# A nanobody against the β-sheet face of a DUF6795 protein

A lysine flanked by aromatic side chains marks this site on the DUF6795 domain-containing protein from Pseudoalteromonas. The binder was a 118-residue nanobody, numbered here sequentially rather than by an antibody scheme. All structures and outcomes below are computed predictions, plausible but untested by experiment.

Target sequence: MFGMFKKQQVDLCSKVQGQLFISGHPAKGIRVHRILTYSGEQEFSDSTVTDSEGCFSLPKYSILSRKPNKPFFESFTHQYIYAEFEGNKSLIWFAKHRGKDELDSFAKKLGNIIGDLTDPEVQFEFNSGVSKVKYFANSRCRWDADFDIVEVFED

Starting nanobody: QGQLVESGGGLVQPGGSLRLSCADAGDTLSSYDYAWYRQAPGKERELVARIFIGLPPSYADFVKGRFTISRDNAKSTLYLQMNSLKPEDTAMYYCARTSPDSNRFDYWGQGTRVTVSA

This is the structural model for those sequences.
């Protein structure tokens, strides 16, 4: 049973790549924060700043943990990404990632974050790629495909 | 599976205050997010306030500055403090929560009625 006590890699968030706009213009110099909360217990964070074209990236975030070995433990990560804009935290991405392994459907969305900070927040659903199960996320950003809005939140 | 039970509604005069409570009485996971929604007769249900883990509370424009959402994790209770109440705040108020693996509000209480009239 040596494998029960080994630390396992837990993928908290895929690589993030994106481009932000303000009223149609590249959002230069905007600080983008990522806060990752693993199973309601441990918090991890990083940040970056958008370049002259409004582009930014954050690396894949993984940890080593023994928590997945615990009986009845459920691995999930609250993924919260926001931009500092006009004295507020503008939502770029909020979703709950279930499990310890990177999900292709999440990686595809996070690798293509494009949005205008003046657009309203929406909740949307997207396909898991396995079975008919759907995932949900909240964002001010928009995607060209696999992006079905289920609620719009007025500012 | 928990059960959400709202309380604290009632009849109040314009300008008055009420505090709504939502007890999450079931055996629940520690990672829930919560919201208050309301629905007036003949109108669509609308978000009033929400509190996601790791985010600051957020409020609809029509209640900003008058209402405050809070939670007491030790008591598994969500609150909505409503001040400066107006007749247009008359509605059935619902507590809602997510599951640990979704940010969609899928679990709803039966609601508590708030009536604001002279």
């Amino acid at each position: 049973m040596f494998g029960m006590f080994k630390k396992q890699q837990v993928d908290l968030c895929s690589k993030v790549q994106g481009q932000l706009f303000i009223s149609g213009h590249p959002a230069k110099g905007i600080r983008v924060h990522r806060i990752l909360t693993y199973s309601g217990e441990q918090e991890f964070s990083d940040s970056t700043v958008t370049d002259s074209e409004g582009c930014f990236s954050l690396p894949k975030y993984s940890i080593l943990s023994r928590k997945p070995n615990k009986p009845f433990f459920e691995s999930f990560t609250h993924q919260y990404i926001y931009a500092e804009f006009e004295g507020n935290k503008s939502l770029i991405w909020f979703a709950k990632h279930r499990g310890k392994d990177e999900l292709d459907s999440f990686a595809k969305k996070l690798g293509n974050i494009i949005g205008d900070l003046t657009d309203p927040e929406v909740q949307f659903e997207f396909n898991s790629g396995v079975s008919k199960v759907k995932y949900f996320a909240n964002s001010r950003c928009r995607w060209d495909a696999d992006f079905d809005i289920v609620e719009v939140f007025e500012d | 599976q928990g059960q959400l039970v709202e309380s604290g509604g009632g009849l109040v005069q314009p300008g008055g205050s009420l505090r709504l409570s939502c007890a999450d009485a079931g055996d629940t996971l520690s990672s829930y997010d919560y919201a208050w929604y309301r629905q007036a007769p003949g109108k669509e249900r609308e978000l009033v306030a929400r509190i996601f883990i790791g985010l600051p509370p957020s409020y609809a424009d029509f209640v900003k500055g008058r209402f405050t959402i809070s939670r007491d994790n030790a008591k598994s209770t969500l609150y909505l403090q409503m001040n400066s109440l107006k007749p247009e705040d008359t509605a059935m108020y619902y507590c809602a929560r997510t599951s640990p693996d979704s940010n969609r509000f899928d679990y709803w209480g039966q609601g508590t009625r708030v009536t604001v009239s002279a």

At the start, that lysine, target K96, formed a salt bridge with binder D33 in CDR1 and hydrogen bonds with CDR3. CDR2 lay against target H78, Y80 and F94, while binder R50 and D101 paired with target E121 and R98, respectively.

## CDR2 and the target's tyrosines

The P56→F mutation tightened the nanobody's predicted grip. The CDR2 proline had only grazed target Y80, whereas the phenylalanine reached target Y82 and K89, whose ring and long aliphatic stem plausibly suited an aromatic partner. Binder F52 and I53 also gained contacts with Y80, although binder L55 left target F94. This mutant became the working design.

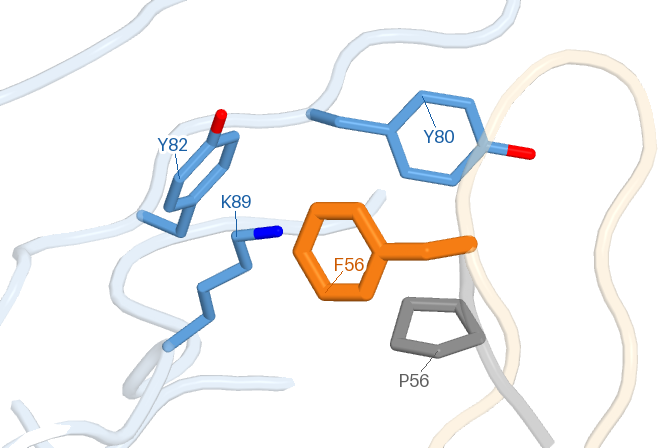
P56→F, with the old side chain in gray, the new one in orange, and target Y80, Y82 and K89 in blue. Each close-up shows one of several predicted models, with close polar atoms joined by dashes; some don't hold up in repeat predictions, and the text doesn't count them.

## CDR3 and its neighbouring loops on the sheet

For D101→S/S102→T/N103→S, predicted affinity was greatly diminished, and the mutant was dropped. Binder D101 had supplied the salt bridge to target R98, S102 a backbone hydrogen bond to target K96, and N103 contacts with target F94, Q123, F136 and N138. The mutant could not be placed reliably, so its new contacts were unknown and no single mutation could be blamed.

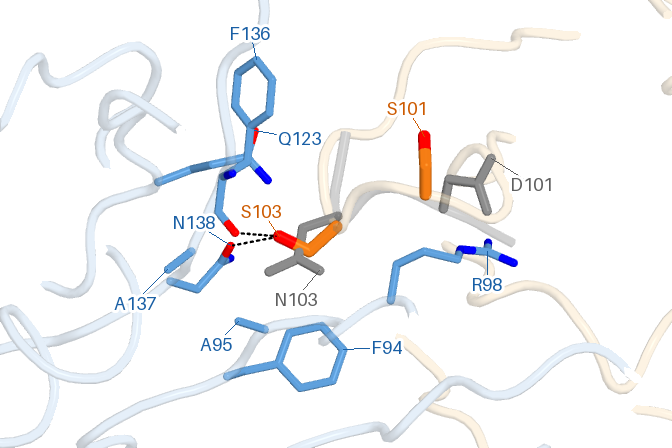
N103→S and D101→S, with target F94, R98, Q123, F136 and N138.

Compared with the working design, S31→D/F52→L/S102→T was predicted to bind better, and all three mutations were kept. Binder position 31 made no lasting contact either way, L52 rested on target Y80 and F94 as the phenylalanine had, and T102 preserved the backbone hydrogen bond to target K96. The contacts did not explain the gain.

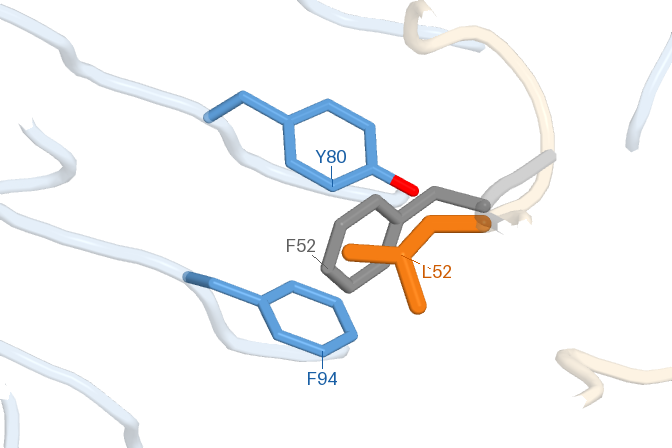
F52→L beside target Y80 and F94.

With D101→S alone in place, predicted binding fell sharply. The aspartate had lain against target F76 and paired with target R98; the serine still touched the arginine but offered no countercharge and lost F76. Losing the salt bridge probably accounted for much of the cost, and D101 stayed.

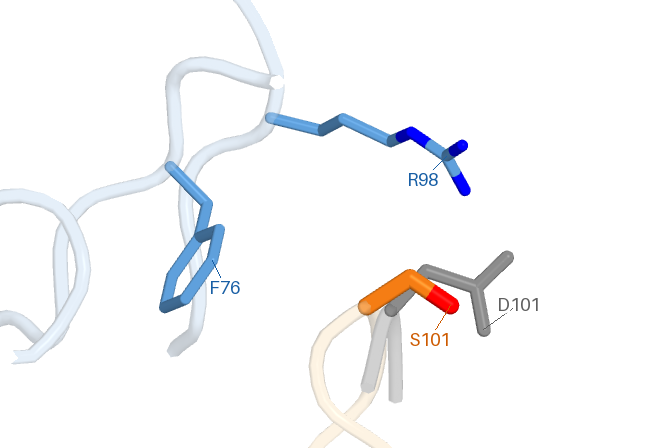
D101→S beside target F76 and R98.

The prediction for P57→T/D101→S/N103→S placed it far below the working design. Binder position 57 stayed clear of the target, and S101 traded the F76 and R98 contacts for a glancing touch on target K96. Binder S103 kept target F94 and Q123 as partners but lost F136 and N138. Since D101→S had been so costly alone, it could have explained this result without help from the others.

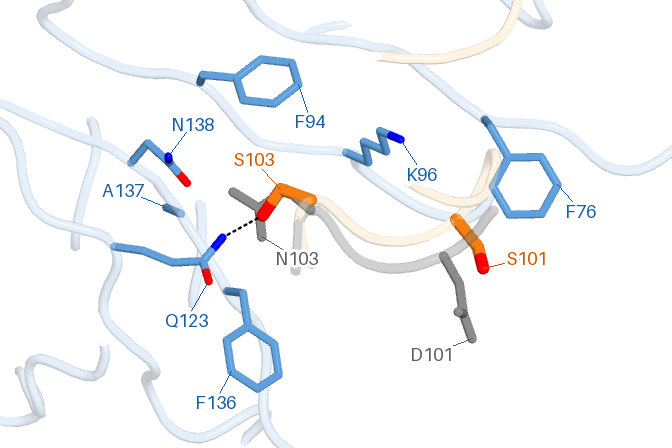
N103→S and D101→S, with target F76, F94, K96, Q123 and N138.

What D33→T/I53→F/D101→Y produced was much weaker predicted binding, with no dependable model of the complex. It removed the binder's acidic partners for both target K96 and R98, and put a larger ring where binder I53 had met target H78 and Y80. The lost charges seemed the likeliest cause, though crowding may have contributed.

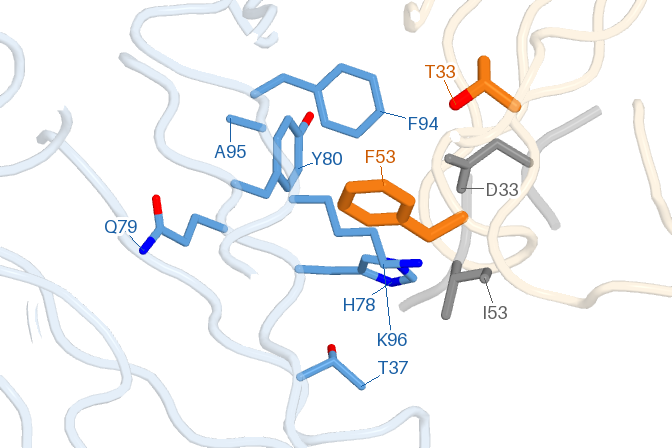
I53→F and D33→T, with target H78, Y80, F94 and K96.

The modelled grip of Y32→H/P57→T/N103→S was tighter, and it became the working design. Binder positions 32 and 57 had no persistent target contact before or after. At 103, serine gave up the asparagine's hydrogen bond to the target F94 backbone and its packing on F136, but kept the N138 bond and added bonds to Q123 and the F136 backbone. A small hydroxyl group seemed well suited to these polar partners.

Binder D33 also gained contacts with target Y80 and F94, while CDR2 shifted: I53 left target H78 and exchanged its backbone bond to Y80 for packing, and L55 lost Y80. The gain could not be assigned to one mutation.

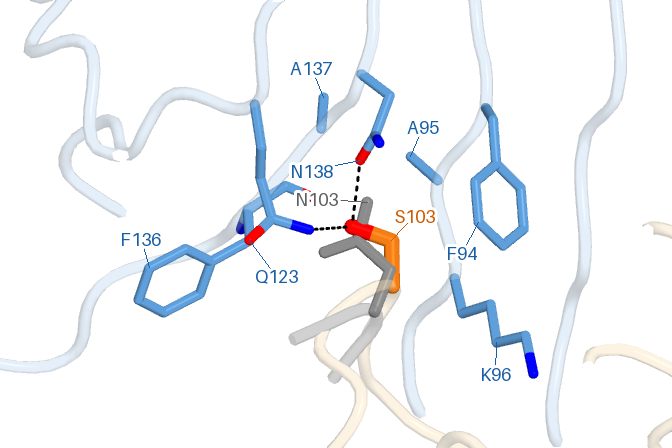
N103→S among target F94, Q123, F136 and N138.

S103→I left predicted affinity greatly diminished. The isoleucine touched a broad patch, target F94, A95, K96, F136 and A137, but made none of the serine's hydrogen bonds, and binder D33 lost its bond to target Y80. Added hydrophobic contact apparently could not pay for leaving polar groups unpartnered, so the serine stayed.

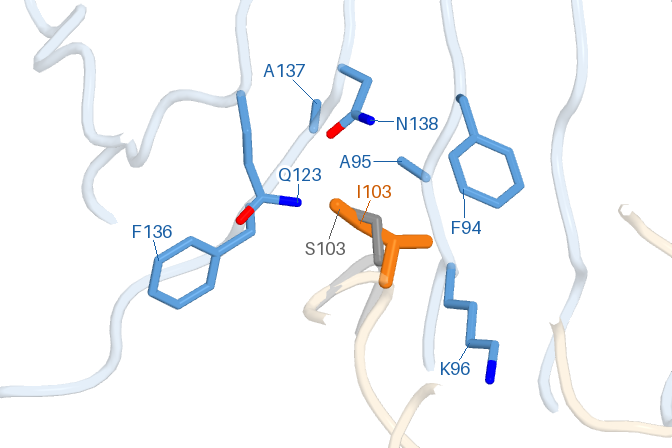
S103→I among target F94, A95, K96, Q123, F136, A137 and N138.

## Around the central lysine

Set against the working design, D33→Y came out far worse in the prediction, with no trustworthy placement on the target. The aspartate had paired with target K96, hydrogen-bonded to Y80 and nestled against Y80 and F94. Tyrosine might look attractive beside those rings, but it lacked the charge and was probably too large.

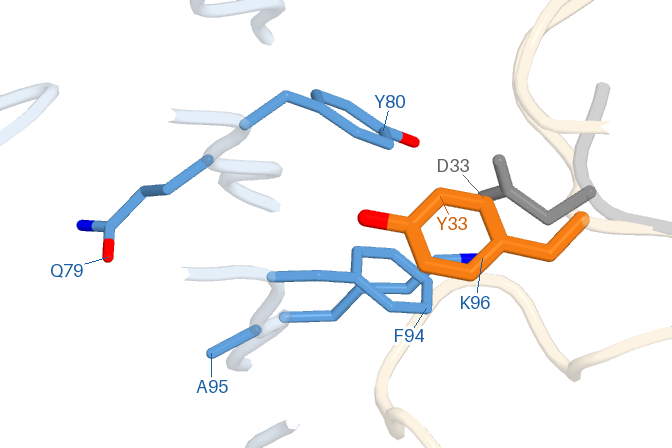
D33→Y laid onto the earlier design's pose, with target Y80, F94 and K96.

With D31→G/D33→P/G54→L in place, computed binding dropped steeply, and the bound arrangement was uncertain. Binder D31 had only brushed target H78, Y80 and K96, and G54 had no regular partner. Suspicion therefore fell on the proline, which removed the carboxylate facing K96, although all three mutations could have altered loop shape.

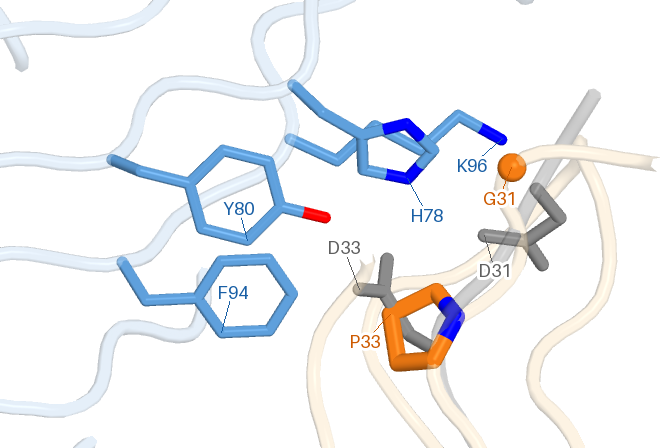
D33→P and D31→G, with target H78, Y80, F94 and K96.

D31→S/T102→S/S103→N, which restored three starting residues, ranked far below the working design in predicted binding. Binder S31 kept only a light touch on target H78, and S102 made a backbone hydrogen bond to target K96. Binder N103 recovered its bond to the target F94 backbone but lacked the serine's bonds to Q123 and F136, and binder D101 left target F76. This fitted a preference for serine at 103, though losing the acid at 31, near K96, might also have mattered.

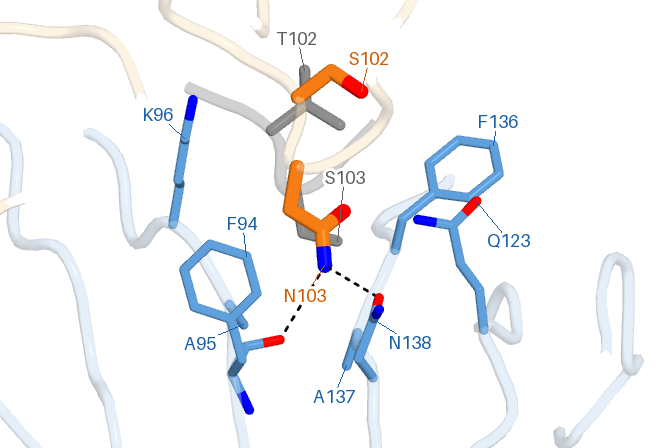
S103→N and T102→S, with target F94, K96, Q123, F136 and N138.

What D33→L gave was far weaker predicted binding and no well-defined complex. Leucine is branched like aspartate and much closer to it in size than tyrosine, yet can neither pair with target K96 nor hydrogen-bond to Y80. Together, the two single mutants suggested that this position needed the carboxylate despite its aromatic surroundings.

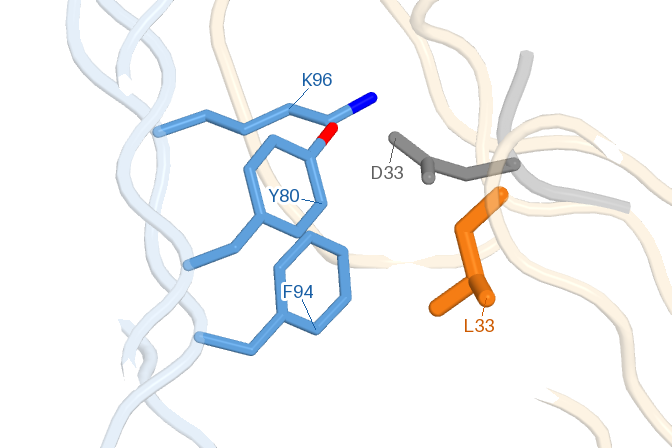
D33→L laid onto the earlier design's pose, with target Y80, F94 and K96.

The predicted grip of Y59→T/T98→R/R104→N loosened drastically, and its contacts could not be read with confidence. Binder T98 had hydrogen-bonded to target K96, R104 had leaned on target F136, and Y59 had skimmed target E154 and D155. An arginine beside the lysine could have brought repulsion and crowding, while the shorter asparagine may have uncovered F136; these effects were not separated.

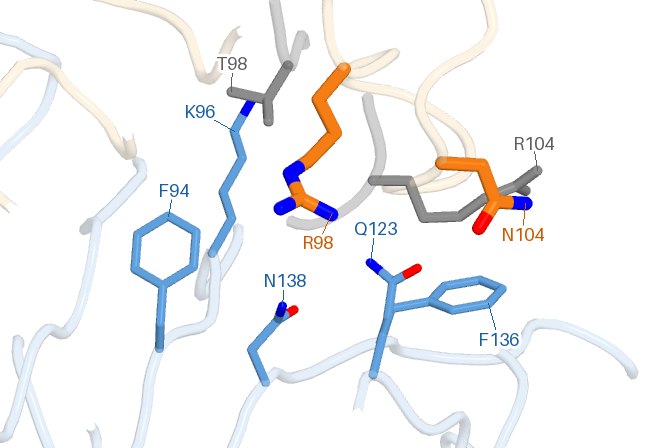
Binder T98→R and R104→N, with target F94, K96, Q123 and F136.

## From the centre to the rim

Expected affinity for D33→Y/I53→Y/D101→Y was much lower than for the working design, and no convincing pose emerged. Tyrosines replaced the partner of target K96, the isoleucine on target Y80, and an aspartate whose contact by then was with target F76 alone. D33→Y had been very damaging by itself, so this said little about the other two.

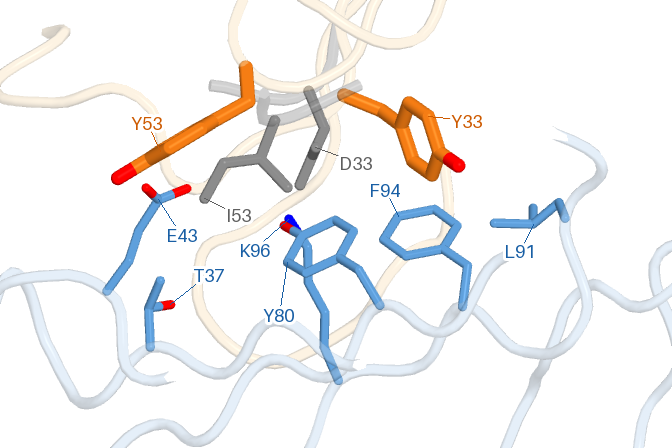
D33→Y and I53→Y laid onto the earlier design's pose, with target Y80, L91, F94 and K96.

Relative to the working design, R50→E/I53→V/Y59→M was predicted to be far worse, again without a reliable complex. Binder R50 had formed a salt bridge with target E121, so glutamate would have set one acid against another. That was the most plausible cause, but trimming binder I53 on target Y80, or replacing Y59 near the target's acidic tail, could have added to it.

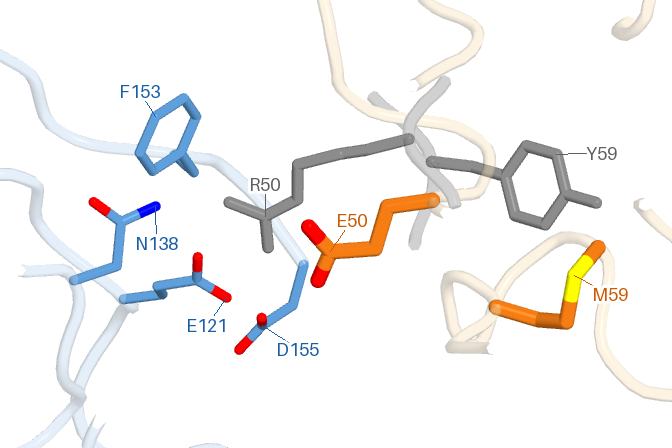
R50→E and Y59→M, with target E121, N138, F153 and D155.

With T102→S in place, predicted binding stayed about level, and the threonine was kept. Either residue made only marginal contact with target K96 and F136, and binder S99 gained a backbone hydrogen bond to K96 without evident benefit. The methyl group seemed dispensable, which pointed to position 31 or 103 as the source of the loss in the earlier triple reversion.

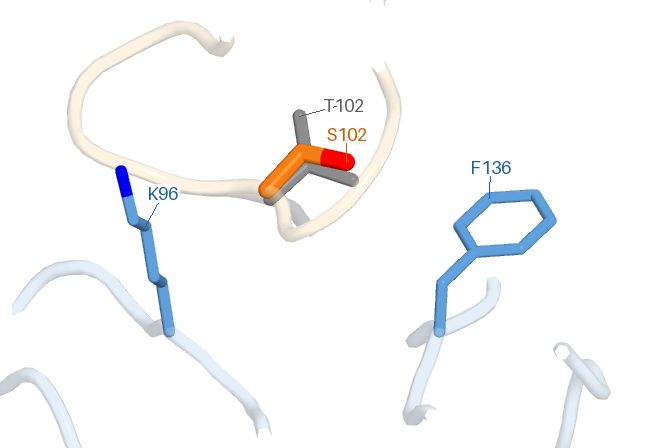
T102→S beside target K96 and F136.

## The whole interface

The best design was the one reached with Y32→H/P57→T/N103→S. In all it carried S31→D/Y32→H/F52→L/P56→F/P57→T/S102→T/N103→S, and it was predicted to bind far better than the start, with a confidently modelled interface.

Final nanobody: QGQLVESGGGLVQPGGSLRLSCADAGDTLSDHDYAWYRQAPGKERELVARILIGLFTSYADFVKGRFTISRDNAKSTLYLQMNSLKPEDTAMYYCARTSPDTSRFDYWGQGTRVTVSA

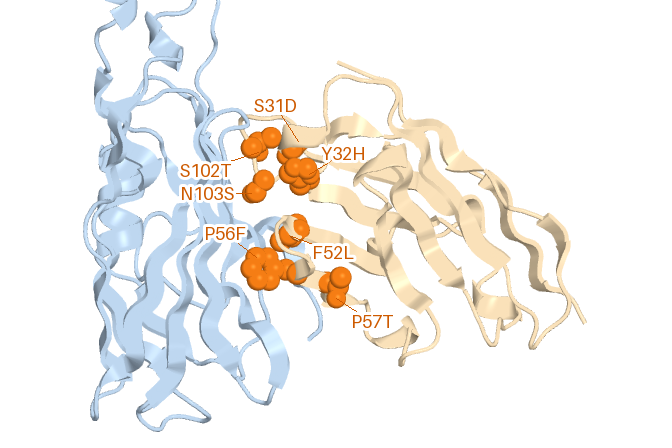
The final complex, with the target in pale blue, the binder in pale orange and side chains that differ from the start as orange spheres.

The predictions favored polar anchors set among the target's aromatic rings. Clearest was aspartate at binder 33, serving target K96 and Y80. Aspartate was also favored at binder 101, against target F76, although its salt bridge to R98 was absent from the final model. Binder 103 appeared to suit a small hydrogen-bonding serine facing target Q123, F136 and N138. Phenylalanine at binder 56, across target Y80, Y82 and K89, was the only gain traced to a single mutation.

Binder R50, T98 and R104, facing target E121, K96 and F136, looked worth keeping, as did hydrophobic residues at 52 and 53, though these were only changed in combinations. Position 102 accepted serine or threonine. The predictions argued against uncharged replacements at 33 or 101, a bulky hydrophobe at 103 and, less directly, like charges opposite target K96 or E121.